# A nanobody against a bacterial metal-dependent hydrolase

The target, a bacterial metal-dependent hydrolase: MIDTNVSLFRWPFRRLIGDDPAELVARLRKKGVKQAWAASFEGLFCRDVAGVNARLAAACREHGRNFLVPFGCVNPKLPGWQEDLRRCHEIHHMPGIRLHPNYHGYTLADPAFAELVRMAAGRGMLVQIALSMEDPRTQFPLMQVPPVDPTPLADLLPQFPKLRLVLLNAGYWGGAVTPHIRNIREAGNAWFDIAMNERVGGLARLIDETSSARVVFGSHYPFFYFESALLKVRGAGIPHDQELAITEGNARALLNDHA

The starting nanobody, numbered sequentially like the target: QVQLVETGGGLVQAGGSLRLSCAASGRTISNYAVAWFRQAPGTEREFVALIFDRGIAAYADSVKGRFVISRDNDKNMAYLQMNSLKSEDTAIYYCGAVEDVNLDYLYSVEGYDYWGQGTQVTVSS

This is the structural model for those sequences.
């Protein structure tokens, strides 16, 4: 299977089990993962984005050769972000980027985001957007980072018909994305991971709102246990061909179409 | 270079409140992470709280829910609001700053390039 949603290195707000890249790779391989799409926690907080991406690329080579696929960091509010995007594509040969608007202080209505998306689409790169990192119910009230508001995507996606967008950590049912899922799917080439989709029947509903071809497996490991994501798929009562598409086929098509 | 000066220390009764200030000069710290550490007699300097340039904060377990870190970039200041003070909060409090954050060293003195001289907080029971 392919896990489209893992993160490397240290989360600064609490210790996570499996935050060492070698240990993460060993655990995922033991669970039958063939490939994991990895971003760096450092990209949320560090201003030296070139250093973040170099360390990410190095870790993917050293600890997960042919297993970890790097998704680079770009913060469009920092000076020189266009060069950071270029290096992700041309130096590190990353197939895509993972964005954290709420940690970087911008909304999806920001002109800087539209310019970043335009340039990434022009390079044929996948764009992942992490709508949140932590479950709002478990955050301390004084440390809340609100989820990304996805409302602008329905107007933005038609402007970039070749862009392939993956929404991560949406939290879905009762969250900010819930009223927008169908509109986003209809507006363009959008895919949805299963991370933080915690309602009974939540995966089947996501398939109904989108399609089985637009859902991808994502664990959000090491934030959540990998087994929690696997049980969502195996316990969903969906046809076996949809299970295979969600756990591997859809992500493989996304990555091969890019490469 | 950045110079940091802490103020607002003093004597306070247990259960009371105190607000520490960290004034920066020489350069703006708007792009810096700022942290508070403390050192009680006979102990090593320990992490209390930090605030990233974007205003996201983290706290040591011993102070969560009682202390609030904040910043005012227009005034080149950081603050530590300390509520529900306990005798074990008695220490010298230091502010530290770093521009190029290393997440492996956020909770240790090695993670910060600039330091103030400290301000004494004494909590009487």
């Amino acid at each position: 299977m392919i896990d489209t949603n893992v993160s490397l290195f240290r989360w600064p707000f609490r210790r996570l089990i499996g935050d060492d890249p070698a240990e993460l790779v060993a655990r995922l391989r033991k669970k039958g993962v063939k490939q994991a799409w990895a971003a760096s926690f450092e990209g949320l907080f560090c201003r030296d984005v070139a250093g973040v991406n170099a360390r990410l690329a190095a870790a993917c080579r050293e600890h997960g050769r042919n297993f970890l696929v790097p998704f680079g960091c770009v913060n469009p509010k920092l000076p020189g972000w266009q060069e950071d995007l270029r290096r992700c594509h041309e130096i590190h040969h990353m197939p895509g980027i993972r964005l954290h608007p709420n940690y970087h202080g911008y909304t999806l209505a920001d002109p800087a985001f539209a310019e970043l998306v335009r340039m990434a689409a022009g390079r044929g790169m996948l764009v992942q957007i992490a709508l949140s990192m932590e479950d709002p119910r478990t955050q301390f009230p004084l440390m809340q980072v609100p989820p990304v508001d996805p409302t602008p995507l329905a107007d933005l996606l038609p402007q970039f018909p070749k862009l392939r967008l993956v929404l991560l950590n949406a939290g879905y049912w009762g969250g900010a994305v819930t009223p927008h899922i169908r509109n986003i799917r209809e507006a363009g080439n959008a895919w949805f991971d299963i991370a933080m989709n915690e309602r009974v029947g939540g995966l089947a509903r996501l398939i109904d709102e989108t399609s089985s071809a637009r859902v991808v497996f994502g664990s959000h490991y090491p934030f959540f246990y990998f087994e929690s994501a696997l049980l969502k798929v195996r316990g969903a009562g969906i046809p076996h061909d949809q299970e295979l598409a969600i756990t591997e086929g859809n992500a493989r098509a996304l990555l091969n179409d890019h490469a | 270079q950045v110079q940091l000066v802490e103020t607002g220390g003093g004597l306070v009764q247990a259960g009371g409140s105190l607000r520490l200030s960290c004034a920066a000069s020489g350069r703006t710290i708007s792009n810096y992470a700022v942290a508070w550490f403390r050192q009680a007699p006979g102990t090593e300097r320990e992490f209390v709280a930090l605030i990233f340039d974007r205003g996201i904060a983290a706290y040591a377990d011993s102070v969560k829910g009682r202390f609030v870190i904040s910043r005012d970039n227009d005034k080149n200041m950081a603050y530590l609001q300390m509520n529900s003070l306990k005798s074990e909060d008695t220490a010298i409090y230091y502010c530290g700053a770093v521009e190029d954050v290393n997440l492996d060293y956020l909770y240790s003195v090695e993670g910060y390039d600039y330091w103030g001289q400290g301000t004494q907080v004494t909590v009487s029971s």

Every structure and binding outcome here is a computed estimate, and none has been measured.

## Around the target's R47

Our first mutant edits the binder from N to D at position 31, D to W at 53 and R to Q at 54. Of the two designs, the better predicted binder is the mutant. In CDR1, D31 trades a hydrogen bond to target R47 for a salt bridge. In CDR2, W53 gives up the aspartate's salt bridge to that arginine, but lies against it and target L78 and hydrogen-bonds to the target's F45 backbone. Where R54 only grazed the surface, Q54 hydrogen-bonds to the backbone of target L44 and Y103. Binder L103 loses target C46, but the new bonds plausibly outweigh that. This mutant becomes our reference, the design to beat.

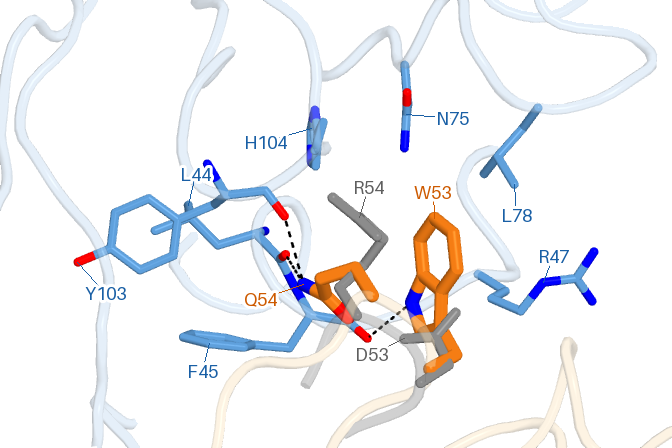
D to W at 53 and R to Q at 54 near target L44, F45, R47 and Y103, with old side chains gray, new ones orange and target residues blue. The close-ups each come from a single predicted structure, whose polar contacts are dashed; the text counts only contacts that most of the models share.

## The target's loop from F9 to F13

Once Y to F at position 59 and D to Y at 104 are introduced, the predicted interaction strengthens. F59 meets target M143, where tyrosine had no steady partner. In CDR3, Y104 replaces a salt bridge to target R10 with packing, something an arginine's flat tip and long stem allow. Either edit could be responsible, and both enter the reference.

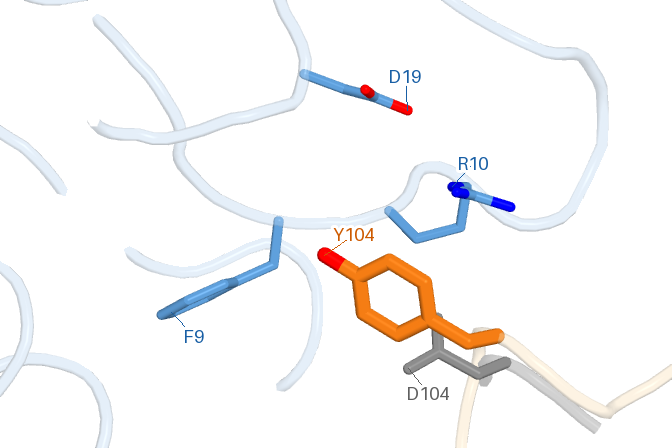
D to Y at 104, with target F9, R10 and D19.

Once we make W to N at position 53, A to L at 57 and Y to L at 107, the binder is expected to grip far more loosely than the reference. It cannot be placed reliably, so we reason from the old contacts. Asparagine lacks W53's broad ring, leucine adds bulk where A57 skimmed target F13 and M143, and Y107's hydrogen bond to the target's P12 backbone is at risk. The reference stays.

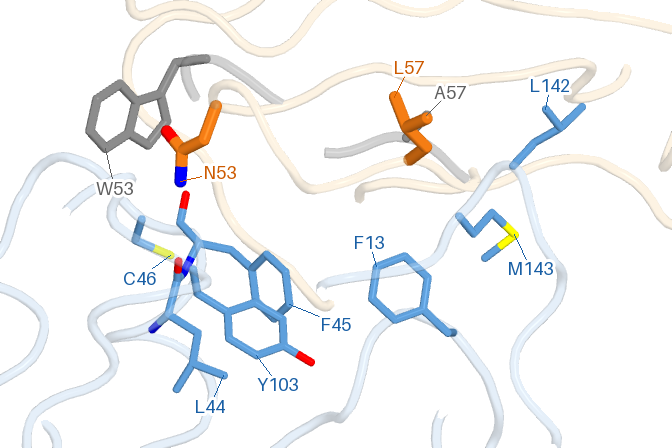
W to N at 53 and A to L at 57, laid onto the reference pose, with target F13, F45 and M143.

As a variant of the reference, the mutant with L to I at position 103, L to R at 106 and Y to W at 107 is a much weaker predicted binder, with no trustworthy placement. Binder L103 sat against target R10, E42 and F45, where isoleucine's earlier branch may fit poorly. Arginine brings a charge to what was a nonpolar contact with target P12, and tryptophan lacks Y107's hydroxyl. We keep none of these.

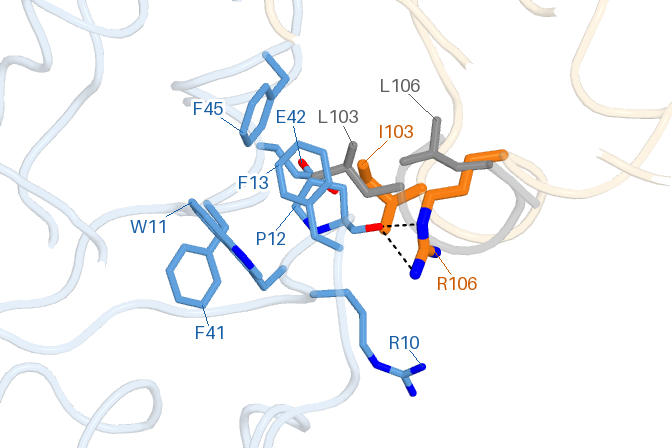
L to I at 103 and L to R at 106, with target R10, P12, E42 and F45.

## The aromatic patch at F13 and F45

With D to T at position 31, I to V at 56 and Y to G at 104, the modelled complex weakens sharply, and its geometry is uncertain. Threonine cannot form a salt bridge with target R47, valine shortens a side chain nestled among target F45, Y103 and V145, and glycine removes the ring from target R10. Any of these could hurt, and the reference stands.

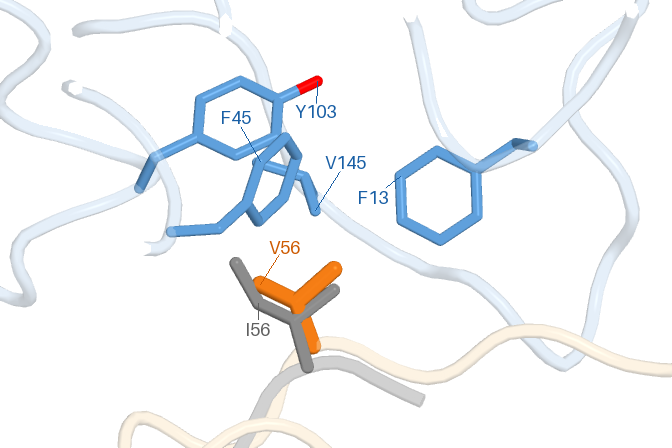
I to V at 56, among target F13, F45, Y103 and V145.

Now take A to V at position 58, V to L at 101 and L to V at 106. Between reference and mutant, the prediction favors the mutant. Alanine touched target F13, while V58 reaches P12 as well. V106 keeps its contact with that proline, though L101 only brushes target C46, which valine rested against. Binder L103 also gains target P12, and Y104 gains target F9, suggesting a snugger fit around this loop. This is our new reference.

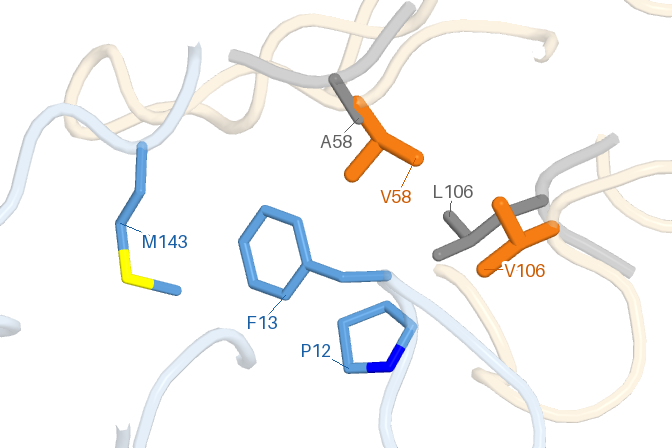
A to V at 58 and L to V at 106, with target P12, F13 and M143.

Once D to Y at position 31, Y to W at 104 and Y to I at 107 are introduced, the computed interaction weakens. The binder shifts. Y31 loses the salt bridge to target R47, W104 swaps target F9 for R15, and I107 meets target F13 and L142 without the old backbone hydrogen bond. Binder I56 leaves target F13 and F45. New contacts, including binder S30's hydrogen bond to target R47, apparently fail to compensate, so we keep the reference.

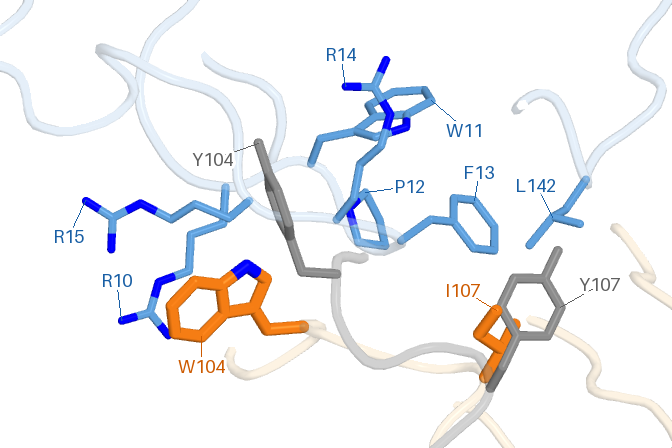
Y to W at 104 and Y to I at 107, with the old binder laid onto the new pose, near target R10, P12, R15 and L142.

With A to L at position 57 and V to L at 106, the predicted grip is much looser than the reference's. L57 still only skims the target, and L106 touches target P12 as valine did. Binder F59 gains target L142, but binder F52 and V58 lose target P12, and Y104 loses target F9. Extra bulk may disturb the loop's fit, though the contacts hardly explain so large a drop. Neither edit is kept.

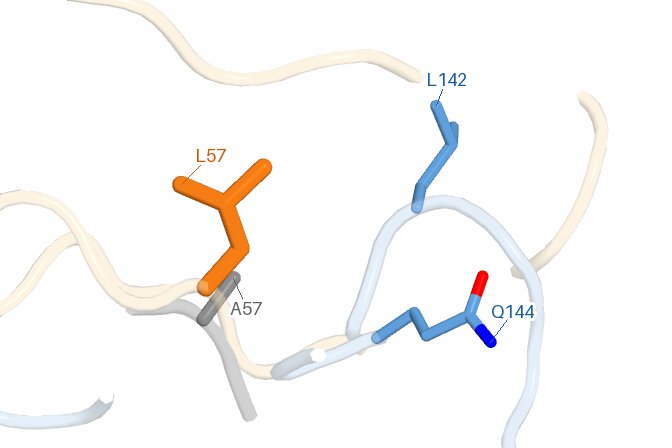
A to L at 57, beside target L142 and Q144.

The mutant with Q to L at position 54, I to V at 56 and Y to I at 107 is a far weaker predicted binder than the reference, and its position is unresolved. Leucine and isoleucine side chains cannot hydrogen-bond to the target's backbone as Q54 and Y107 did, and valine offers the aromatic patch less surface. We set it aside.

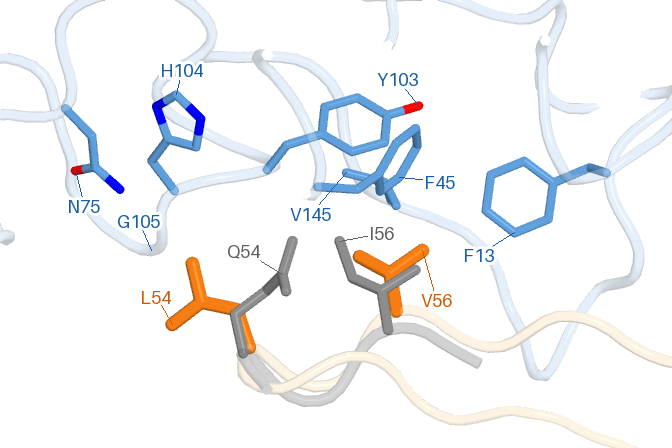
Q to L at 54 and I to V at 56, with target F13, F45, Y103 and V145.

## From R47 and D48 across to P12

With D to G at position 31, V to P at 58 and D to N at 100, the predicted complex weakens greatly. N100 still touches target D48 and removes a pairing of like charges, which ought to help. But G31 gives up the salt bridge to target R47, and P58 holds target F13 while losing P12. Those losses may mask any benefit. The reference remains.

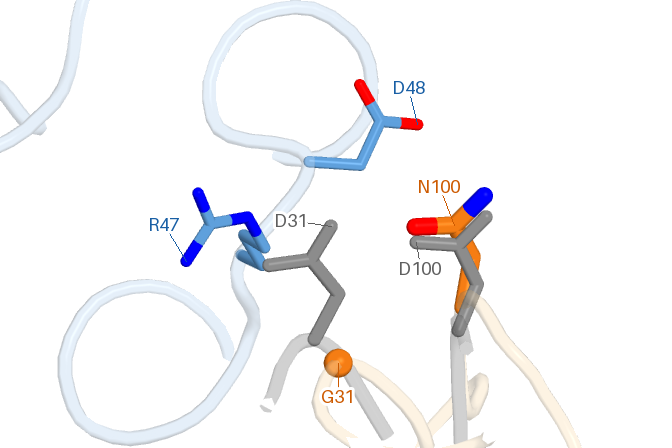
D to N at 100 and D to G at 31, with target R47 and D48.

Next come D to N at position 31, F to S at 52 and V to A at 58. The reference is by far the better predicted binder, and the mutant finds no dependable orientation. Two edits restore starting residues, while small, polar serine replaces a ring that spanned target P12 and F45, probably leaving a gap. We discard all three.

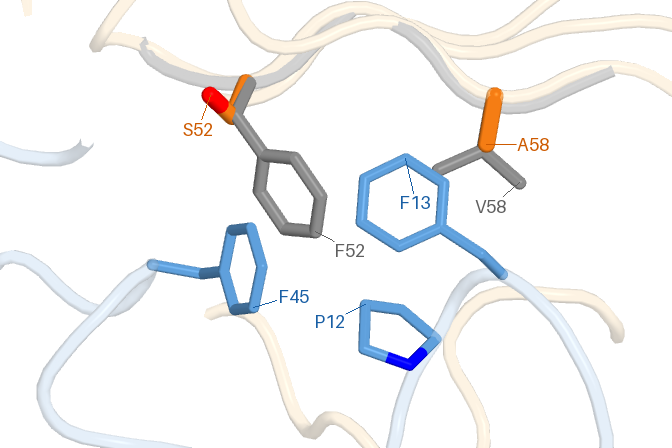
F to S at 52 and V to A at 58, laid onto the reference pose, with target P12, F13 and F45.

Once F to L at position 52, L to I at 103 and V to L at 106 are introduced, the modelled interaction weakens severely, leaving the arrangement in doubt. All three old residues touched target P12, and the first two also met target F45. The replacements are hydrophobic too, so shape seems to matter here. The reference holds.

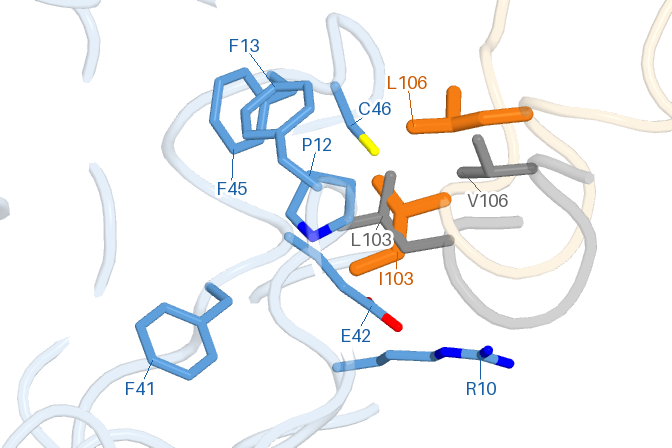
L to I at 103 and V to L at 106, with target R10, P12, E42 and F45.

Once we make D to N at position 31, W to D at 53 and V to A at 58, the expected grip is far looser, with no clear binding geometry. All three are starting residues. D53 originally paired with target R47, but cannot supply tryptophan's broad contact with that arginine and target L78. We stay with the reference.

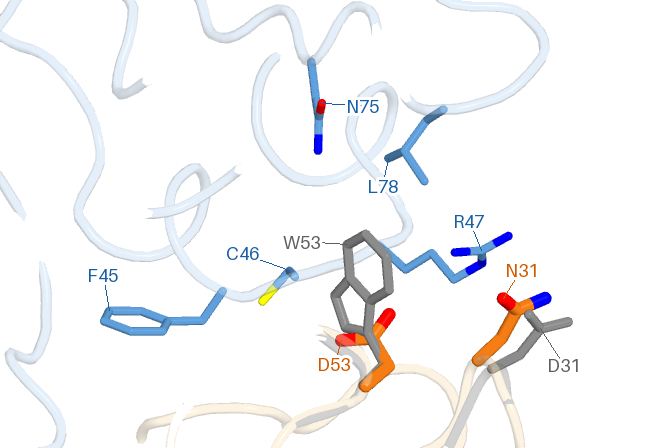
W to D at 53 and D to N at 31, laid onto the reference pose, with target F45, R47 and L78.

As a variant of the reference, the mutant with W to D at position 53, V to A at 58 and D replacing Y at 104 is a much weaker predicted binder, whose placement is unreliable. Both aspartates once formed salt bridges, with target R47 and R10 respectively. Those sites may prefer rings, although the smaller residue at 58 could share the blame. These edits are dropped.

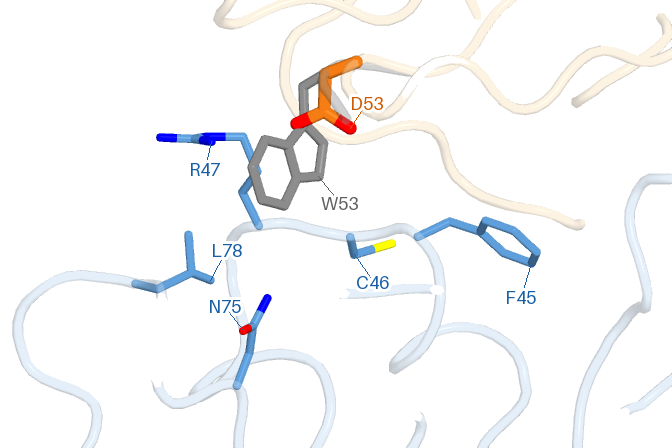
W to D at 53, with target F45, R47 and L78.

## What this target wants

The best design is the sixth mutant, predicted to bind far better than the start: QVQLVETGGGLVQAGGSLRLSCAASGRTISDYAVAWFRQAPGTEREFVALIFWQGIAVFADSVKGRFVISRDNDKNMAYLQMNSLKSEDTAIYYCGAVEDLNLYYVYSVEGYDYWGQGTQVTVSS

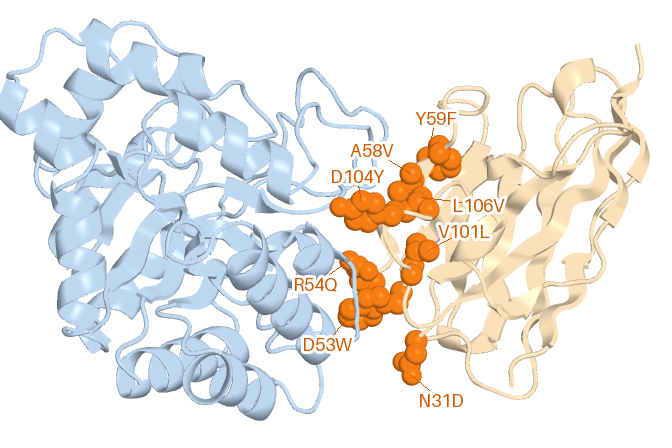
The whole final complex, with the target pale blue, the binder pale orange and side chains that differ from the start as orange spheres.

Because edits came in groups, individual preferences are inferences. The predictions favor a close hydrophobic fit around target P12, F13 and F45, supplied by binder F52, I56, V58, L103 and V106. They favor aromatic rings against the target's arginines, binder W53 at R47 and Y104 at R10, with an acid at position 31 to pair with R47. They also favor polar groups that reach the target's backbone, as binder W53, Q54 and Y107 do.

They argue against extra bulk at binder positions 57 and 106, smaller side chains at 52, 56 and 58, isoleucine at 103, and replacing the rings at 53, 104 and 107.